Researcher: The target is UDP-4-amino-4,6-dideoxy-N-acetyl-beta-L-altrosamine N-acetyltransferase from Bacillaceae.

Target sequence: MMELRELTEEYLPIVLQWRNSDHVRFVMYNQDKISWEEHQSWFERISNNPAHRVFLYFAEQKPLGLVQISEINKNHKRCYWGFYIGEKDAPKGSGTKMGQLAIDKMFSDLQMNKICAEVMETNKISLAYHKKLGFEREGLFKQHIKNGDSYLNVVTMALLRENWKG

Starting nanobody, numbered sequentially: QVQLVESGGGLVQPGGSLRLSCAASGFPLSYYSNYWVRQAPGKGPEWLSHMNRDGEPTKYTDSVKGRFTISRDNAKNTLYLQMNSLKPDDTAVYYCVAESVLDFYLAYWGQGTQVTVSS

The predicted pose of the binder on its target:
Amino acid sequence: MMELRELTEEYLPIVLQWRNSDHVRFVMYNQDKISWEEHQSWFERISNNPAHRVFLYFAEQKPLGLVQISEINKNHKRCYWGFYIGEKDAPKGSGTKMGQLAIDKMFSDLQMNKICAEVMETNKISLAYHKKLGFEREGLFKQHIKNGDSYLNVVTMALLRENWKG
Amino acid sequence: QVQLVESGGGLVQPGGSLRLSCAASGFPLSYYSNYWVRQAPGKGPEWLSHMNRDGEPTKYTDSVKGRFTISRDNAKNTLYLQMNSLKPDDTAVYYCVAESVLDFYLAYWGQGTQVTVSS
Repeated sequence: MMELRELTEEYLPIVLQWRNSDHVRFVMYNQDKISWEEHQSWFERISNNPAHRVFLYFAEQKPLGLVQISEINKNHKRCYWGFYIGEKDAPKGSGTKMGQLAIDKMFSDLQMNKICAEVMETNKISLAYHKKLGFEREGLFKQHIKNGDSYLNVVTMALLRENWKG
Repeated sequence: QVQLVESGGGLVQPGGSLRLSCAASGFPLSYYSNYWVRQAPGKGPEWLSHMNRDGEPTKYTDSVKGRFTISRDNAKNTLYLQMNSLKPDDTAVYYCVAESVLDFYLAYWGQGTQVTVSS
């Protein structure tokens, strides 16, 4: 069975392992490896912030990926999301199933109207993934992330509840 | 140059007030979550208050609730912490933090400003 479960302390080691892996790390804004101490500090902060929820995607009782729902604003019914599949050997379609479950949760359980995403322009896989799920581009943050001696653009995208066919 | 600079700290008697400022340059504060964090000698960091990207305060820790107020002026690109009814236990270095809401670990920290509350 496939499901989302709220992140608990038990899974912090595997989440850190995923975050520090090359296939995850190099598509993040901060591409440096993360220490255990930084990771624990992050978990403490999100545990005290109801506008920031983190879930693990499970298939057949195995954690495969992570979904972050952030900047949850109940007044504007708007949130942001980010995600990755942590396990390199995850079954085909895991990313799509994880995304569907997360979007359903954001529109149904969290009662959002709009889901926003920020995707590095160089991350063509994520851009295509969002378009496949029905996200539409809304803009571009030029030179938004410093990367060494250069800068990266960030594409802004969003999905409205009325357009979700989930 | 991405930079956060805190100011407004100092020595104050119990019951007094201070207003801390955190001026950001090189990026808009409104693109990030904003926090005030303090660290007293020999203690771990205490995350006091949070403001979301829309400029809404969303959290105050119990030790400061009702006494401290976070605010942001987007035109000046500056975060504020108004601290009233100060107590000796509020003595610490105070930092502002701008944290990405989409990458767990991209955060910018100021150098901190010392607040000392004593008779």

Modeller: All structures and binding outcomes here are computed predictions, not measurements.

Researcher: The first trial is S33Y. The binder's Ser33, in CDR1, only grazes the target's Glu71. What does a tyrosine do?

Modeller: It is predicted to be harmless, but no better. The tyrosine rests against the target's His52 and Glu71 and hydrogen-bonds to the Glu71 backbone, yet these contacts bring no clear benefit. Ser33 stays.

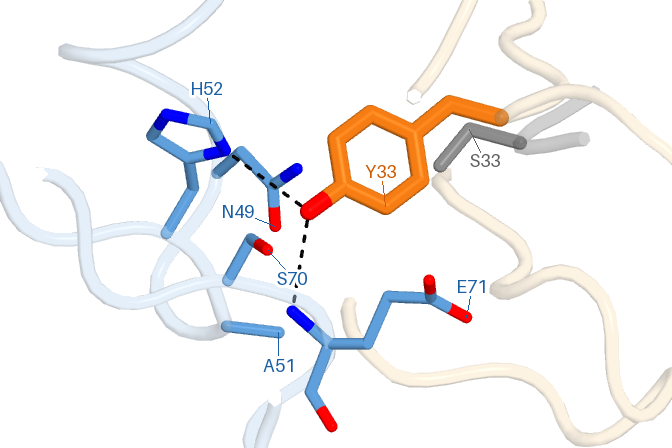
S33Y near the target's His52 and Glu71, with the old side chain gray, the new one orange and target residues blue. These views use one predicted model apiece and draw its polar contacts as dashes; some don't hold up in repeat predictions, and the text doesn't count them.

Researcher: What about R53E? In CDR2, Arg53 lies against the target's Glu71 and Tyr80, makes a backbone hydrogen bond with Glu71 and forms a salt bridge with Glu118.

Modeller: This is expected to reduce affinity sharply, and no reliable binding arrangement emerges. Reversing the charge probably replaces attraction with repulsion beside those target glutamates. Arg53 stays.

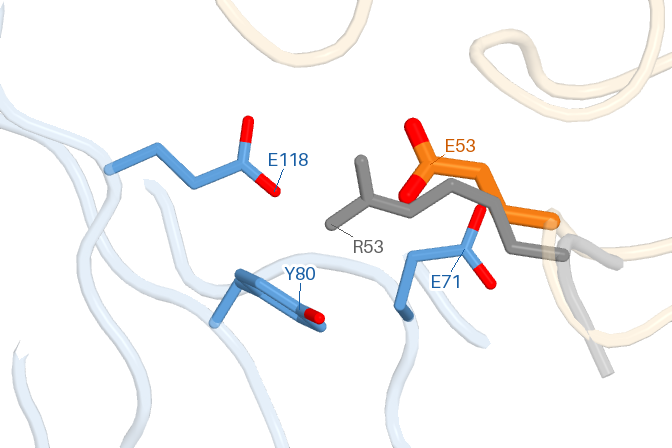
R53E with the target's Glu71, Tyr80 and Glu118.

Researcher: Next is L102F/Y105R, in CDR3. Leu102 touches the target's Glu118, while Tyr105 contacts its Arg19, Ile34, His39 and Trp42 and hydrogen-bonds to His39.

Modeller: The pair is predicted to be harmful and is dropped. Phe102 adds contact with the target's Tyr29, but Arg105 loses His39 and Trp42 and brings a positive charge close to Arg19. Repulsion is a plausible cause, though this trial cannot separate the substitutions.

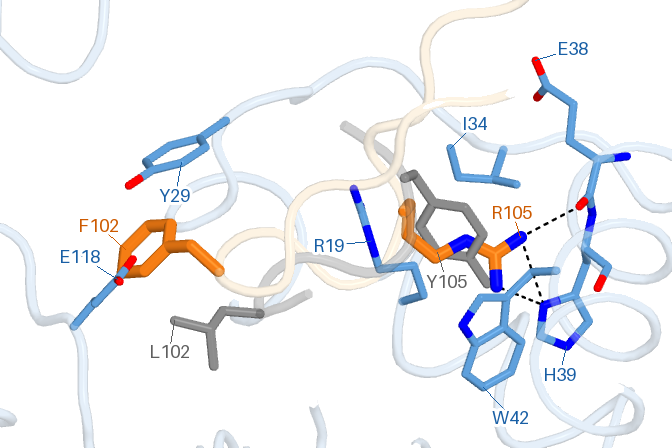
L102F/Y105R with the target's Arg19, Tyr29, His39, Trp42 and Glu118.

Researcher: And Y105G alone, removing the side chain that reaches the target's Arg19, Ile34, His39 and Trp42?

Modeller: That is expected to enhance affinity, and it becomes the best design so far. Glycine makes little contact itself, but its neighbours adjust. The binder's Phe104 gains a backbone hydrogen bond to the target's Arg19 and Leu106 reaches Asn30, although Asp103 loses its salt bridge with Arg19. Removing bulk may let the loop settle more comfortably.

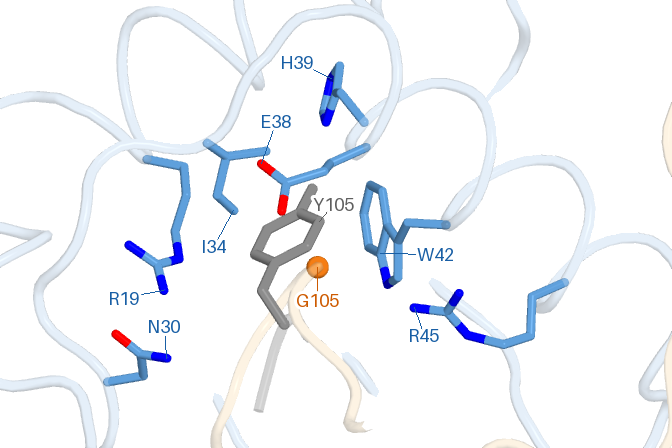
Y105G among the target's Arg19, Ile34, His39 and Trp42.

Researcher: With Gly105 in place, the binder's Leu106 sits against the target's Asn30 and Ile34. How does L106P fare?

Modeller: It is expected to be a stronger binder and is carried forward. Proline keeps those contacts, and the binder's Gly105 gains a backbone hydrogen bond to the target's Arg45, while Ser33 loses a hydrogen bond to Glu71. Proline restricts the backbone, which may favor a suitable loop shape.

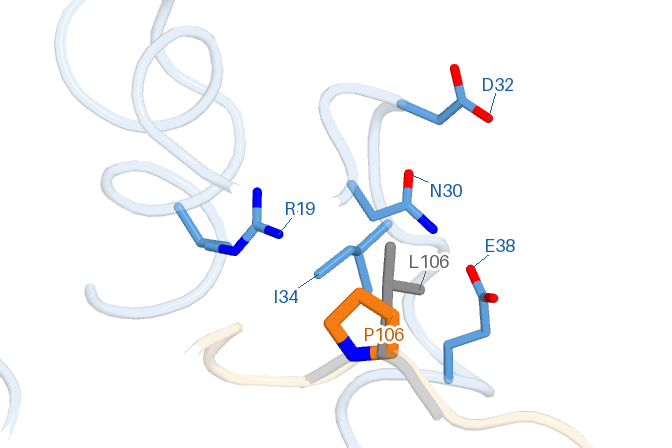
L106P beside the target's Asn30 and Ile34.

Researcher: The binder's Leu102 now touches the target's Tyr29 and Glu118. What happens with L102Y?

Modeller: Predicted affinity is about unchanged, so leucine stays. Tyrosine meets the same residues, and the binder's Phe104 loses its backbone hydrogen bond to the target's Arg19. The aromatic ring seems to fit without adding much.

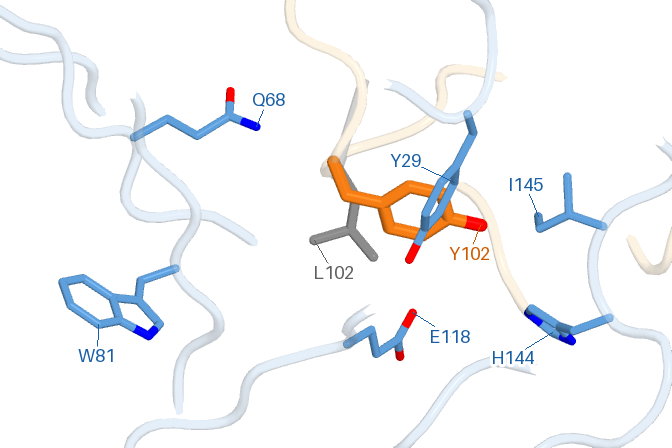
L102Y near the target's Tyr29 and Glu118.

Researcher: Consider E99A/L102E. In CDR3, Glu99 forms a salt bridge with the target's Arg45, and Leu102 lies against Tyr29 and Glu118.

Modeller: Together they are predicted to be very harmful, and neither is kept. Ala99 still touches the target's Arg45 but cannot pair with its charge, and Glu102 puts a negative charge beside Glu118. Either could account for the loss.

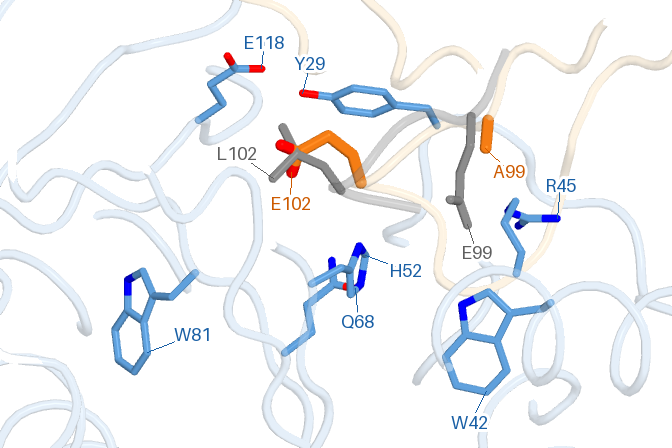
E99A/L102E with the target's Tyr29, Arg45 and Glu118.

Researcher: The binder's Gly105 hydrogen-bonds through its backbone to the target's Arg45. What does G105Y do now that proline follows it?

Modeller: The result is expected to be a much weaker binder, so glycine stays. Tyrosine recovers its contacts with the target's Arg19, Ile34, His39 and Trp42 and keeps the Arg45 bond. However, the binder's Phe104 loses its bond to Arg19, and Pro106 leaves Ile34. Bulk here apparently costs the surrounding loop more than the added contacts return.

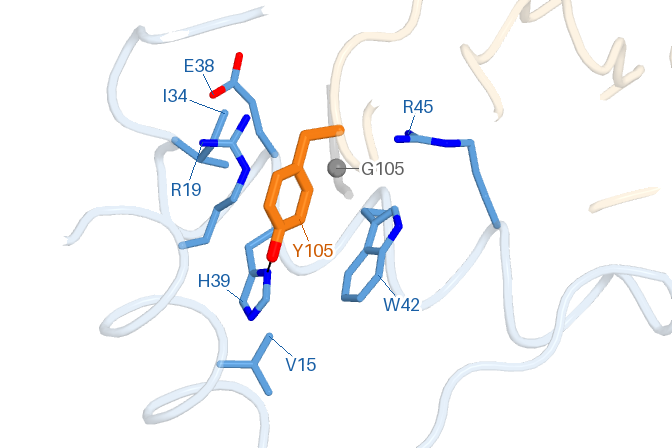
G105Y among the target's Arg19, Ile34, His39, Trp42 and Arg45.

Researcher: And P106Y, replacing the proline that touches the target's Asn30 and Ile34?

Modeller: It is predicted to be harmless, with no gain, so proline remains. Tyrosine hydrogen-bonds to the target's Asn30 but gives up Ile34, and the binder's Asp103 loses a backbone bond to Arg19. Proline's rigidity is evidently not essential, perhaps because the new bond compensates.

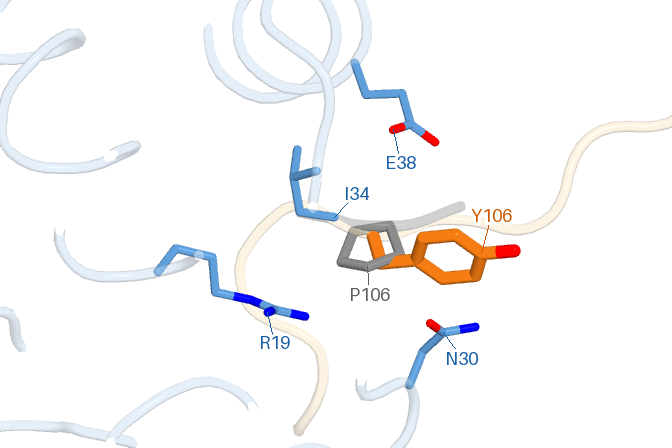
P106Y beside the target's Asn30 and Ile34.

Researcher: Next comes H50K/F104R. In CDR2, His50 hydrogen-bonds to the target's Asn49. In CDR3, Phe104 nestles among its Met28, Leu66, Gln68, Gly82, Phe83 and Tyr84.

Modeller: A large reduction in affinity is expected, and both are discarded. The binder shifts position, and Lys50 only brushes the target's Asn49. Arg104 leaves the largely hydrophobic pocket for Ile34, His39 and Trp42, close to the positive Arg19. Emptying that pocket is probably costly, but the lysine may share the blame.

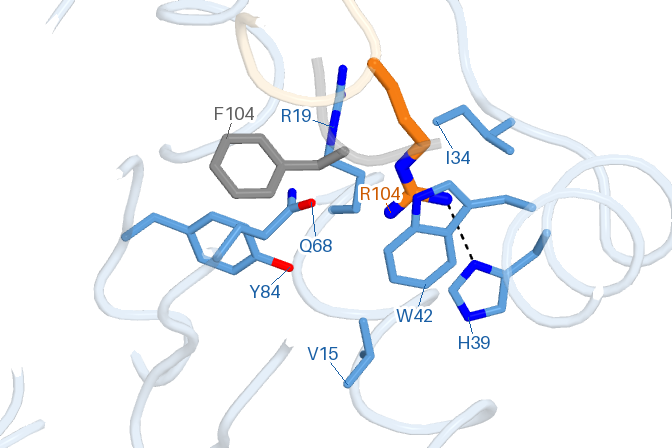
F104R with the target's Arg19, Ile34, His39, Trp42 and Tyr84.

Researcher: What about Y31R/L102F? Tyr31, in CDR1, leans on the target's His144, and Leu102 still touches Tyr29 and Glu118.

Modeller: This pair is predicted to be helpful and gives the best design so far. Arg31 keeps its contact with the target's His144 and adds a hydrogen bond to it. Phe102 extends its contacts to Tyr80, though the binder's Phe104 loses its backbone bond to Arg19. Either new interaction could contribute.

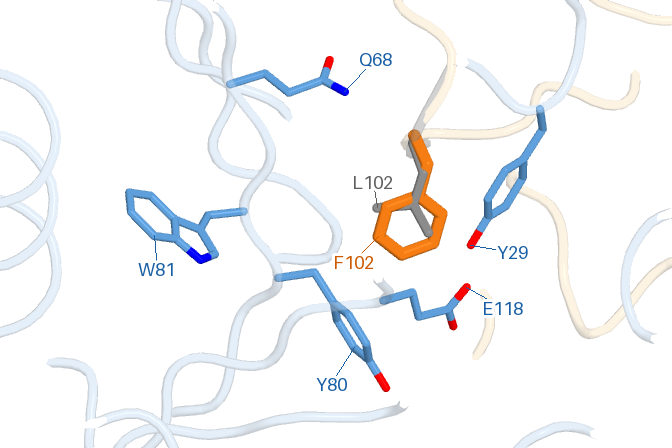
L102F near the target's Tyr29, Tyr80 and Glu118.

Researcher: The binder's Tyr35 lies against the target's Arg45 and hydrogen-bonds to Asn49. How does Y35K turn out?

Modeller: It is expected to reduce affinity greatly, so Tyr35 stays. Lysine still touches the target's Arg45, but the bond to Asn49 disappears, as does the one from the binder's His50. Those losses, and a positive charge beside an arginine, probably explain the result.

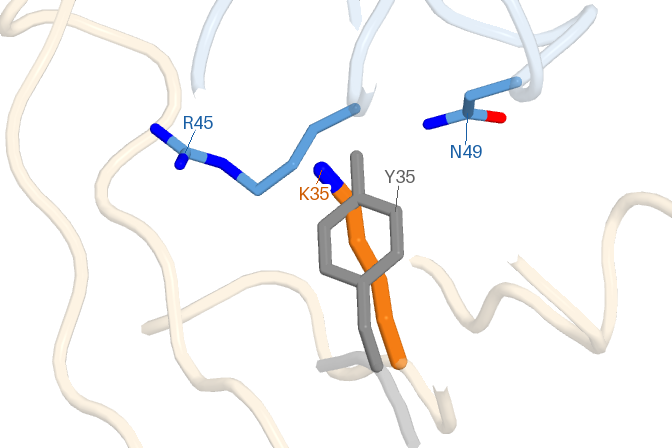
Y35K with the target's Arg45 and Asn49.

Researcher: Now D54E/D103Y. In CDR2, Asp54 hydrogen-bonds to the target's Asn73 and forms a salt bridge with Arg78. In CDR3, Asp103 hydrogen-bonds to the backbone of Tyr29 and Asn30, and through its own backbone to Arg19.

Modeller: This design is expected to be a far weaker binder and is set aside. Glu54 preserves the aspartate's interactions. Tyr103 trades its hydrogen bonds for contacts around the target's Met28, Trp42, Leu66 and Tyr84, including a bond to Tyr84, while the binder's Val101 loses Gln68 and Ser70. That disruption points toward position 103, though neither substitution is tested alone.

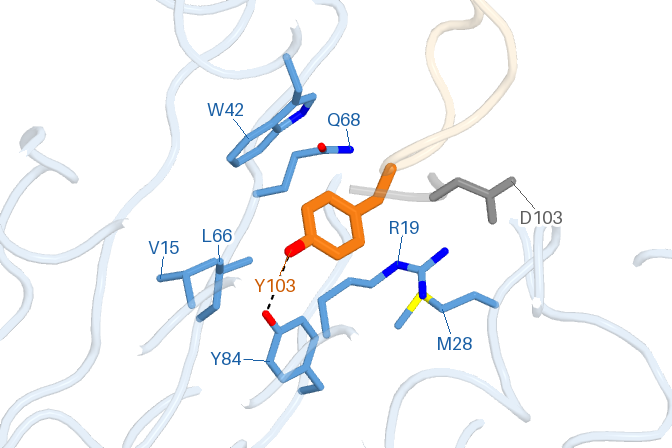
D103Y among the target's Arg19, Met28, Trp42, Leu66 and Tyr84.

Researcher: The binder's Phe102 contacts the target's Tyr29, Tyr80 and Glu118. What follows from F102A?

Modeller: The substitution is predicted to be harmless, without improving anything, so Phe102 is retained. Of those target residues, alanine reaches only Tyr29. The ring therefore seems dispensable, which hints that Arg31 supplies much of the predicted gain from Y31R/L102F.

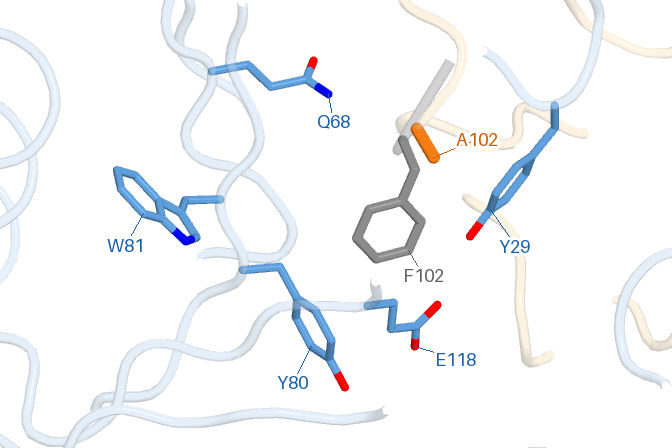
F102A near the target's Tyr29, Tyr80 and Glu118.

Researcher: And S100G/P106L? In CDR3, Ser100 only skims the target's Tyr29, while Pro106 touches Asn30 and Ile34.

Modeller: Together they are expected to reduce affinity, so neither is adopted. Gly100 makes no consistent contact. Leu106 adds the target's Asp32, but the binder's Asp103 loses its hold on Tyr29. Both substitutions could loosen the loop, and the outcome agrees with the earlier preference for proline over leucine.

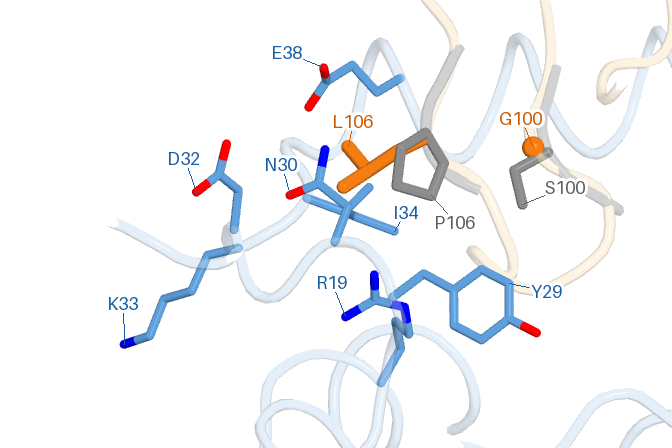
S100G/P106L with the target's Tyr29, Asn30, Asp32 and Ile34.

Researcher: Which design is best overall?

Modeller: The one carrying Y31R/L102F/Y105G/L106P. It is expected to be a much stronger binder than the starting nanobody, and its interface is predicted with confidence.

Final sequence: QVQLVESGGGLVQPGGSLRLSCAASGFPLSRYSNYWVRQAPGKGPEWLSHMNRDGEPTKYTDSVKGRFTISRDNAKNTLYLQMNSLKPDDTAVYYCVAESVFDFGPAYWGQGTQVTVSS

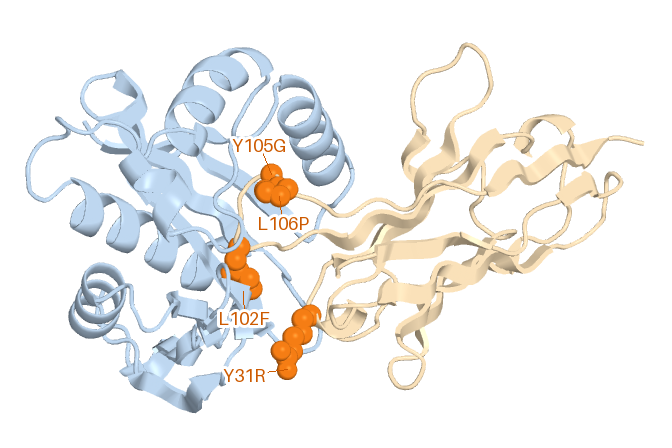
The final complex, with the target pale blue, the binder pale orange and side chains that differ from the start as orange spheres.

Researcher: What does this target want from a binder?

Modeller: The predictions favor a positive side chain at binder position 53, near the target's Glu71 and Glu118, and tyrosine at 35, against Arg45 and Asn49. In CDR3 they favor glycine at 105, followed by proline or tyrosine. Position 102 accepts uncharged residues from alanine to aromatics.

Evidence from paired substitutions is less direct, but supports the binder's Phe104 in the hydrophobic pocket, Asp103 bonding to the target's Tyr29 and Asn30 backbone, Glu99 paired with Arg45, His50 at Asn49 and Arg31 at His144.

The predictions argue against bulk at binder position 105, negative charge near the target's Glu118, and positive charge beside its Arg19 or Arg45. Extra contacts offer little if they disturb the rest of the loop.